# Mutating a helical minibinder against an Alcaligenes CdiI protein

The starting design is a 90-residue minibinder that rests two helices against its target, a CdiI immunity protein domain-containing protein from Alcaligenes.

Target sequence: MPLSPANPELSSQEQHALWSNELLEQYGWQFQGETPFAVPLSSLPLLDELFKFVNETIKDSFDRSLFCWTDLKQDSKGLTAWYLGVEDYDEVLEPYIESLSTKALAQSDAVESPPSE

Starting binder sequence: NFPRTEEELEEFLRRLQELYIDMAIRAIERREAKSERDMEASGGASEEVRRLDAERLEREARENMAIAESLFQANEARIEAEFAARQAAQ

This is the structural model for those sequences.
Amino acid sequence: MPLSPANPELSSQEQHALWSNELLEQYGWQFQGETPFAVPLSSLPLLDELFKFVNETIKDSFDRSLFCWTDLKQDSKGLTAWYLGVEDYDEVLEPYIESLSTKALAQSDAVESPPSE
Amino acid sequence: NFPRTEEELEEFLRRLQELYIDMAIRAIERREAKSERDMEASGGASEEVRRLDAERLEREARENMAIAESLFQANEARIEAEFAARQAAQ
């Protein structure tokens, strides 16, 4: 379930910070310190889906101890999510990350596209 | 199997360090593969763009190895503390 800001009176920057902190707390095992979520507020639901997917995919406690997000950012080429982790999960994670990146690009194009599309 | 002797601890940590190095190398290889796919999707890249990208990938590789070393050291400290705690509980 995606997490949302509790108070809609908050600025976009404040909503981003609250949602990001909730994700860091909920999926804390996937981070070793503060990893910035350099994505727009509209893409936080995609990061939420990503962290949930990893949480459901990597169940082994030892494998979890080796996993870590090292870079989370979005630019004009899409969403980038780099990680360290055991080899066994690459075949599932890489395609999933790529699908979310495609979704992030589609969201950007839809906002900027003429309504006639 | 958590190590029970100093000798077993040293071997466990050596293997763990090798694992972190292997993971870091694989992460670098994924970044290199992604860069090549992106250039092909854009219809290729000029020599200047390729040179700048190679410099970026080299910088990211060094950063990735440094992050992996930092993660290993954090785990090493945690594992050594647990080992000491188990020895003290006897």

On binder helix 1, L19, Y20 and M23 gather around target L66, R26 and R30 form salt bridges to an acidic target helix, and R31 and K34 lie against target W82. Helix 2 places I67 against target T70 and L71 against target Q32 and C68.

All structures and outcomes here are computational predictions, and none has been measured. Each step mutates the parent sequence, meaning the best design so far, and only a mutation that ranks better is carried forward.

## Step 1: L16A

Binder L16, on helix 1, only grazes target F62 and L66. Shortening it to alanine is predicted to be harmful. A16 makes no lasting contact, suggesting that even light coverage of these hydrophobic residues is useful.

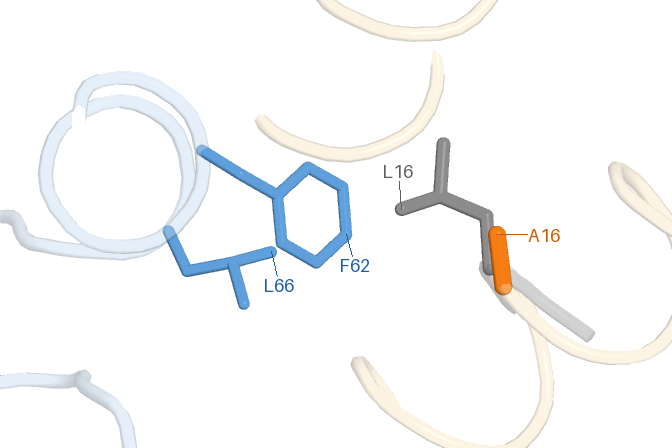
L16A beside target F62 and L66, with the old side chain gray, the new one orange and target residues blue. In every panel, a dashed line is a polar contact in that particular model; the discussion ignores those that don't recur across predictions.

## Step 2: Y20W

One turn along, binder Y20 rests against target L66. Tryptophan is predicted to be neutral, so tyrosine stays. W20 touches target L84 as well as L66, but a larger ring apparently brings no net benefit.

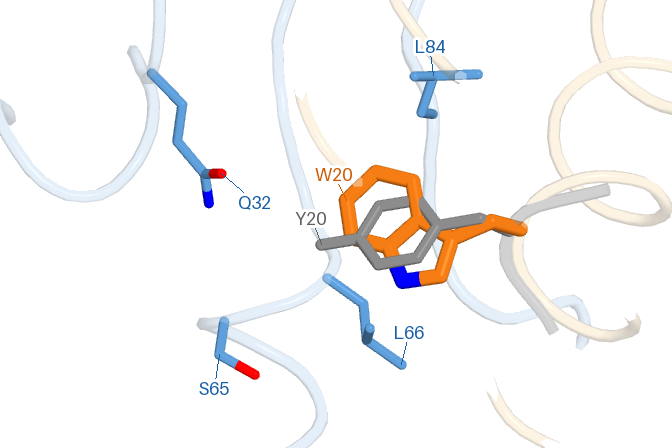
Y20W with target Q32, S65, L66 and L84.

## Step 3: A68I

Binder A68, on helix 2, just reaches target L84. The isoleucine variant ranks worse. I68 packs against L84, while binder L19 loses its packing with target L66, so the added bulk may shift how the helices sit.

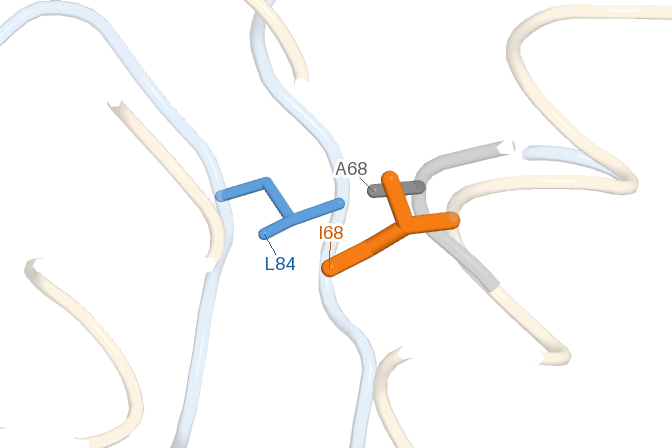
A68I next to target L84.

## Step 4: R30Y

Binder R30, on helix 1, forms salt bridges with target D90 and E94, lies against Y83 and E94, and hydrogen-bonds to the Y83 backbone. Tyrosine comes out far behind in the prediction. Y30 merely brushes target W82, and probably offers too little in exchange for the lost interactions.

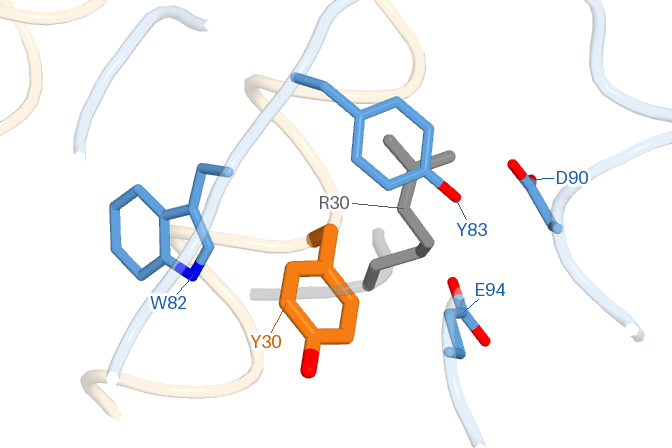
R30Y among target W82, Y83, D90 and E94.

## Step 5: A27D

Binder A27, on helix 1, lightly touches the target strand residues Y83 and L84. Aspartate is predicted to stabilize the complex, and A27D enters the parent sequence. D27 hydrogen-bonds to target T70, and binder R30 gains packing against target W82. The carboxylate likely helps by giving the threonine a polar partner, which a methyl group cannot do.

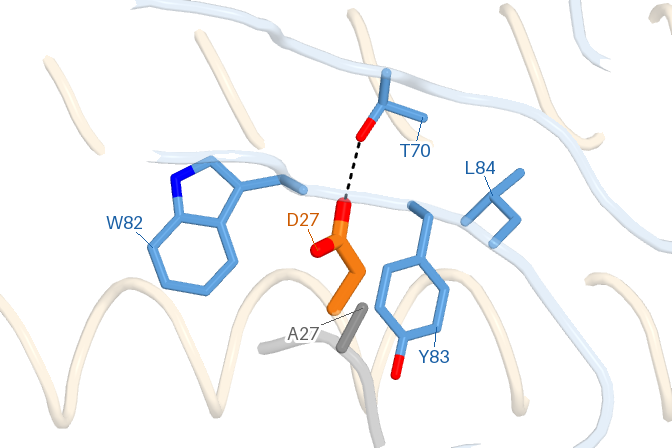
A27D with target T70, W82, Y83 and L84.

## Step 6: L19Y

In the new parent sequence, binder L19 makes only glancing contact with target L66. Tyrosine here is predicted to be deleterious. Y19 packs more fully against L66, so the contacts do not explain the setback.

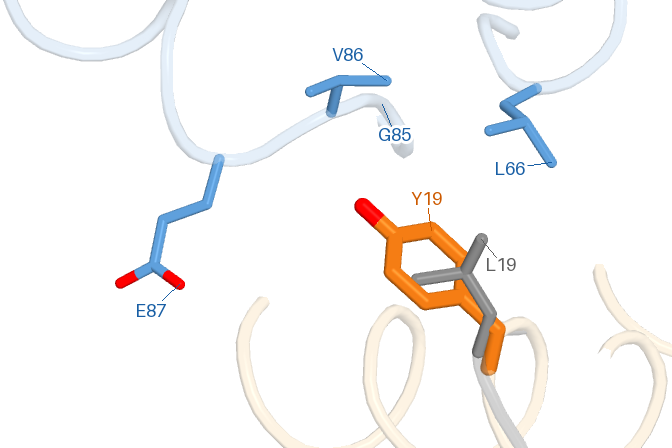
L19Y near target L66, G85, V86 and E87.

## Step 7: R30M

Binder R30 now lies against target W82 and Y83, retaining its backbone hydrogen bond and salt bridges. Methionine ranks far worse. M30 keeps only the W82 contact, and binder D27 loses its bond to target T70. A flexible, uncharged chain seems a poor substitute, and the disturbance to its neighbor may add to the cost.

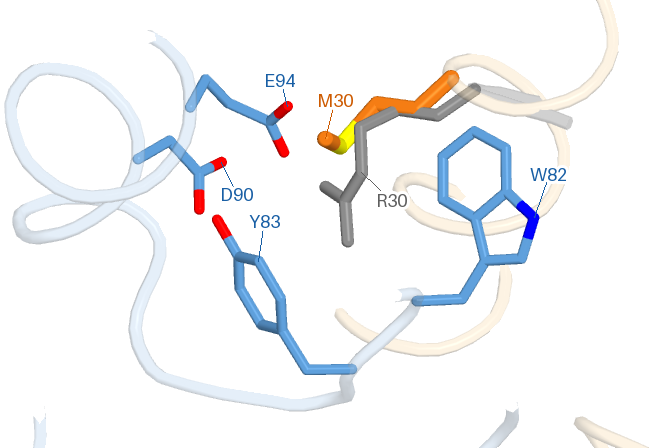
R30M with target W82, Y83, D90 and E94.

## Step 8: D38W

Farther along helix 1, binder D38 meets K77 in a target loop. The prediction puts tryptophan behind. W38 still contacts K77, but binder R30 loses its packing against target W82. A small acidic residue may suit the nearby lysine better than a bulky ring does.

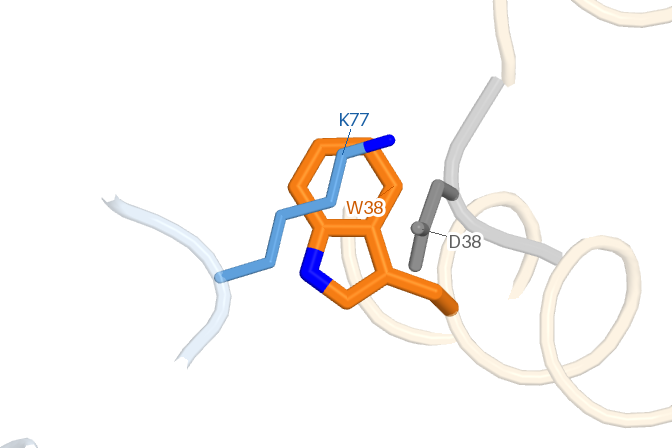
D38W beside target K77.

## Step 9: N64V

Binder N64, on helix 2, sits at the edge of contact with target T70 and L84. Valine is predicted to be beneficial and joins A27D in the parent sequence. V64 touches the same residues just as lightly, leaving the gain unexplained by contacts. One possibility is that a nonpolar side chain is easier to accommodate beside L84 than an amide.

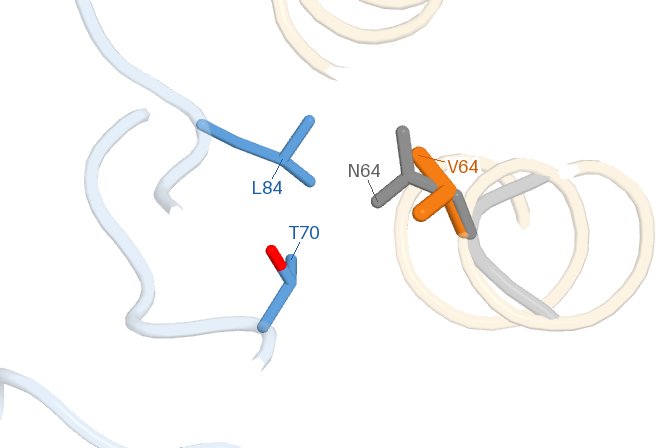
N64V with target T70 and L84.

## Step 10: D27V

Binder D27 holds a hydrogen bond to target T70. Replacing it with valine is predicted to destabilize the complex severely. V27 only skims target T70, D71, Y83 and L84, and binder R30 loses both its packing and its backbone bond to Y83. These losses apparently outweigh any relief from binder E60 no longer lying near the like-charged target D71.

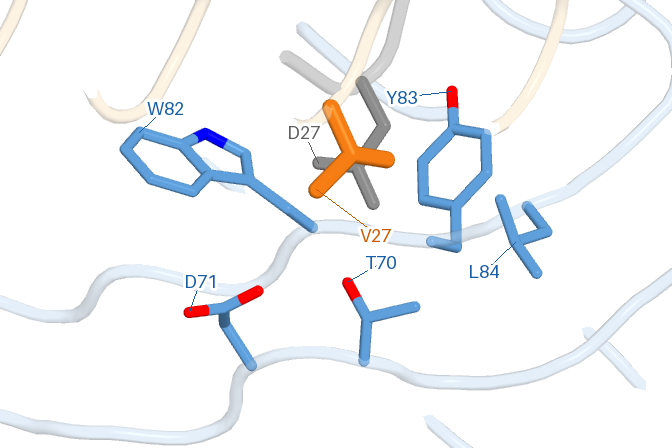
D27V among target T70, D71, W82, Y83 and L84.

## Step 11: S70E

On helix 2, binder S70 hydrogen-bonds to Q32 in a target loop. Glutamate is predicted to be harmless but no better, and is not kept. E70 scarcely reaches Q32, which suggests that the serine's bond contributes little.

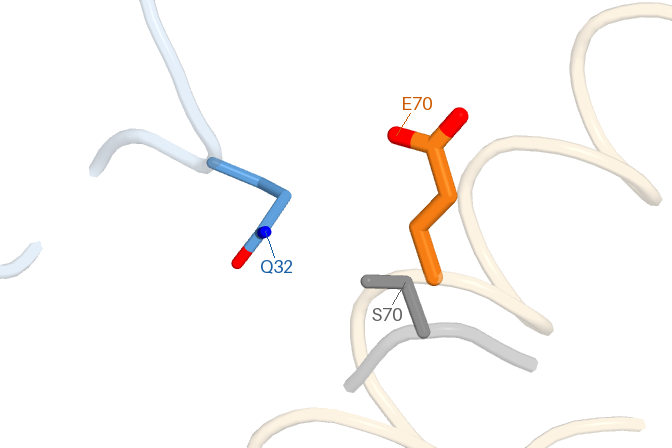
S70E beside target Q32.

## Step 12: R30F

In the current parent sequence, binder R30 contacts target W82 and Y83, bonds to the Y83 backbone and pairs with D90. Phenylalanine ranks about the same, so arginine remains. F30 packs against W82 and D90. This packing may compensate for the missing polar interactions, although the contacts do not fully explain why it fares so differently from methionine and tyrosine.

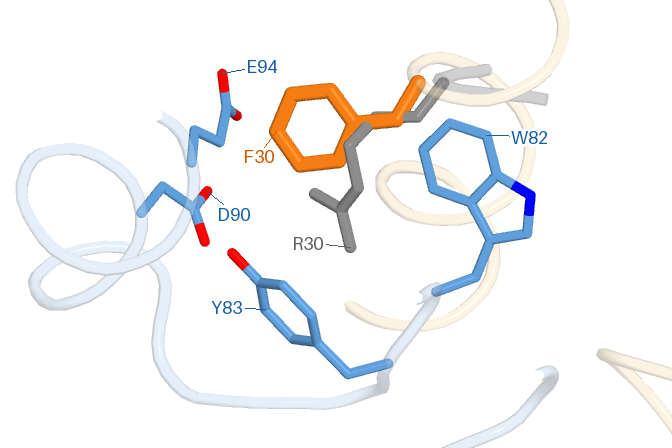
R30F with target W82, Y83, D90 and E94.

## Step 13: R30Y

Tyrosine now replaces binder R30 in a sequence carrying A27D/N64V, where the arginine engages target W82, Y83 and D90. The mutation is again predicted to be strongly deleterious. Y30 packs only against W82, and binder R26 loses its salt bridge to D90, though binder R56 also no longer lies near the like-charged target K73. Tyrosine differs from phenylalanine only by a hydroxyl, so that group may fit poorly here.

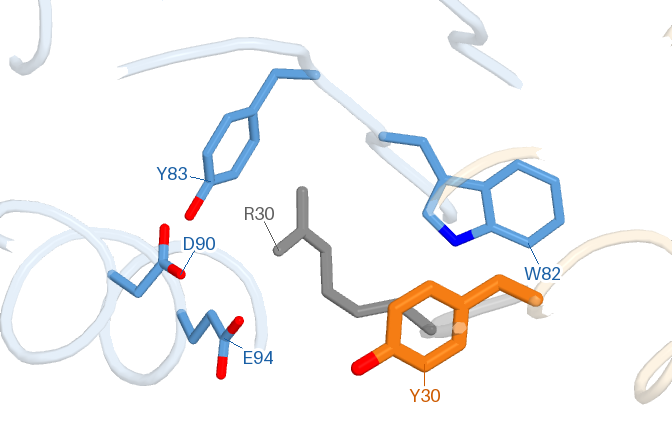
R30Y beside target W82, Y83, D90 and E94.

## Step 14: A68W

Binder A68 remains in marginal contact with target L84. With tryptophan, the design ranks far worse. W68 gains no firmer contact despite its size. Together with the isoleucine result, this suggests a cramped position where the penalty grows with bulk.

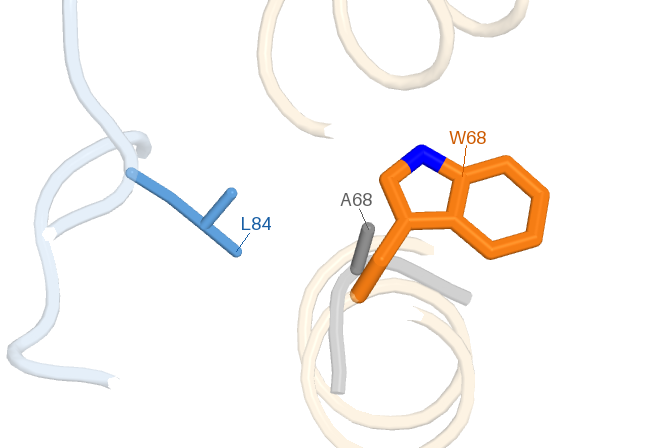
A68W next to target L84.

## Step 15: R26D

Binder R26, on helix 1, lies along target E87, forms salt bridges with E87 and D90, and hydrogen-bonds to the G85 backbone. Aspartate is predicted to be harmful. D26 loses these interactions and puts a negative charge near E87, while binder R30 stops packing against target Y83. Exchanging attraction for repulsion is the likely cause.

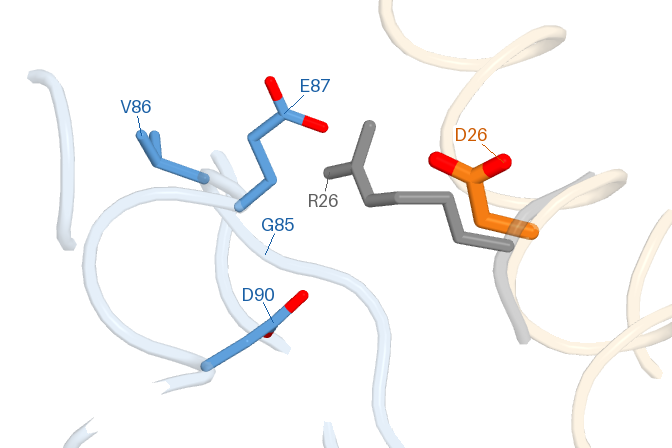
R26D with target G85, V86, E87 and D90.

## Step 16: L71Y

Binder L71, on helix 2, rests against target C68. The tyrosine variant comes out level in the prediction and is set aside. Y71 contacts target Q32, S65, L66, F67 and C68, and hydrogen-bonds to the S65 and F67 backbones. The cost of removing water from these polar groups may cancel the benefit of the added contacts.

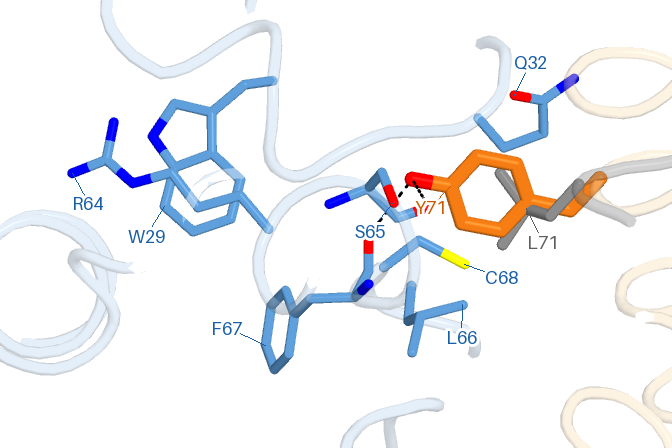
L71Y among target Q32, S65, L66, F67 and C68.

## Step 17: R78H

Later in helix 2, binder R78 has only faint contact with target S65. Histidine is predicted to be neutral and is not retained. H78 has no persistent partner on the target, consistent with a peripheral position.

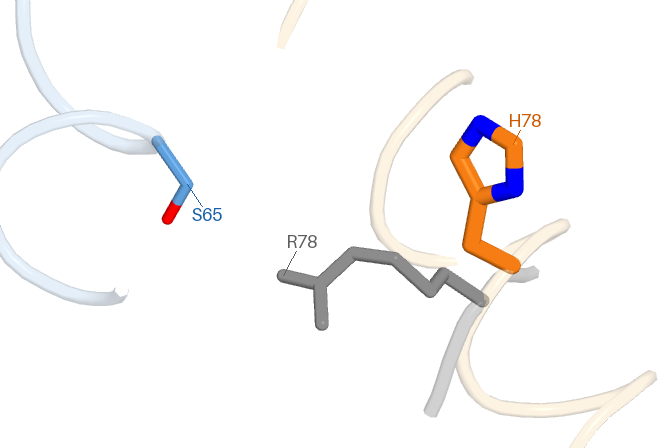
R78H near target S65.

## Step 18: Y20I

Binder Y20 lies against target L66 and, in this parent sequence, hydrogen-bonds to the target S65 backbone. Isoleucine comes out ahead in the prediction and is kept. I20 gives up the bond but preserves the packing, and binder L71 now also meets L66. A compact aliphatic chain may let both helices close around that leucine better than tyrosine or tryptophan does.

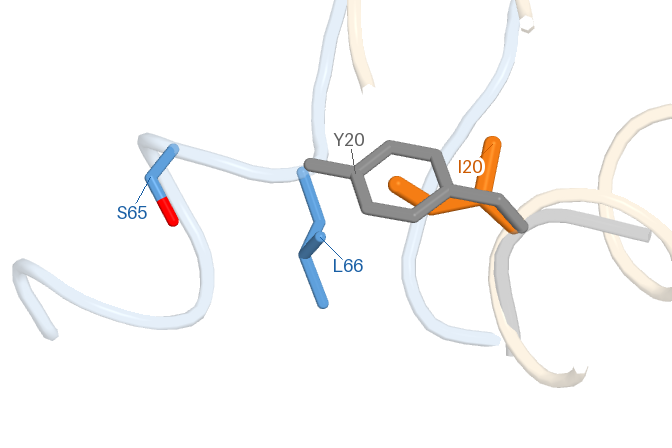
Y20I with target S65 and L66.

## The Y20I/A27D/N64V design

The best design in the series carries Y20I/A27D/N64V. It ranks far better than the start, and its interface is predicted with confidence.

Final binder sequence: NFPRTEEELEEFLRRLQELIIDMAIRDIERREAKSERDMEASGGASEEVRRLDAERLEREAREVMAIAESLFQANEARIEAEFAARQAAQ

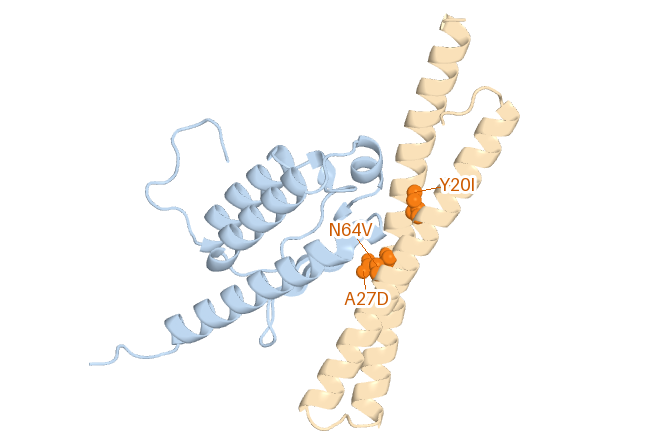
The final complex, with the target pale blue, the binder pale orange and the Y20I/A27D/N64V side chains as orange spheres.

## What this target wants from a binder

The predictions favor nonpolar coverage of target F62, L66 and L84, supplied by binder L16, L19, I20, M23 and L71. Aliphatic side chains suit this patch: new aromatic rings at binder positions 19, 20 and 71 bring no gain, and alanine at 16 ranks worse. Nearby, valine is preferred to asparagine at binder position 64, while position 68 does best kept small.

On the polar side, the predictions favor aspartate at binder position 27 to hydrogen-bond with target T70, and arginines at 26 and 30 to reach target D90 and E94 and the G85 and Y83 backbones. Binder R30, R31 and K34 also cover target W82. Phenylalanine is the only tested replacement for R30 that holds level.

The binder changes that the predictions most strongly disfavor are tyrosine or methionine at 30, valine at 27 and tryptophan at 68. Aspartate at 26, tyrosine at 19 and tryptophan at 38 are also predicted to be worth avoiding.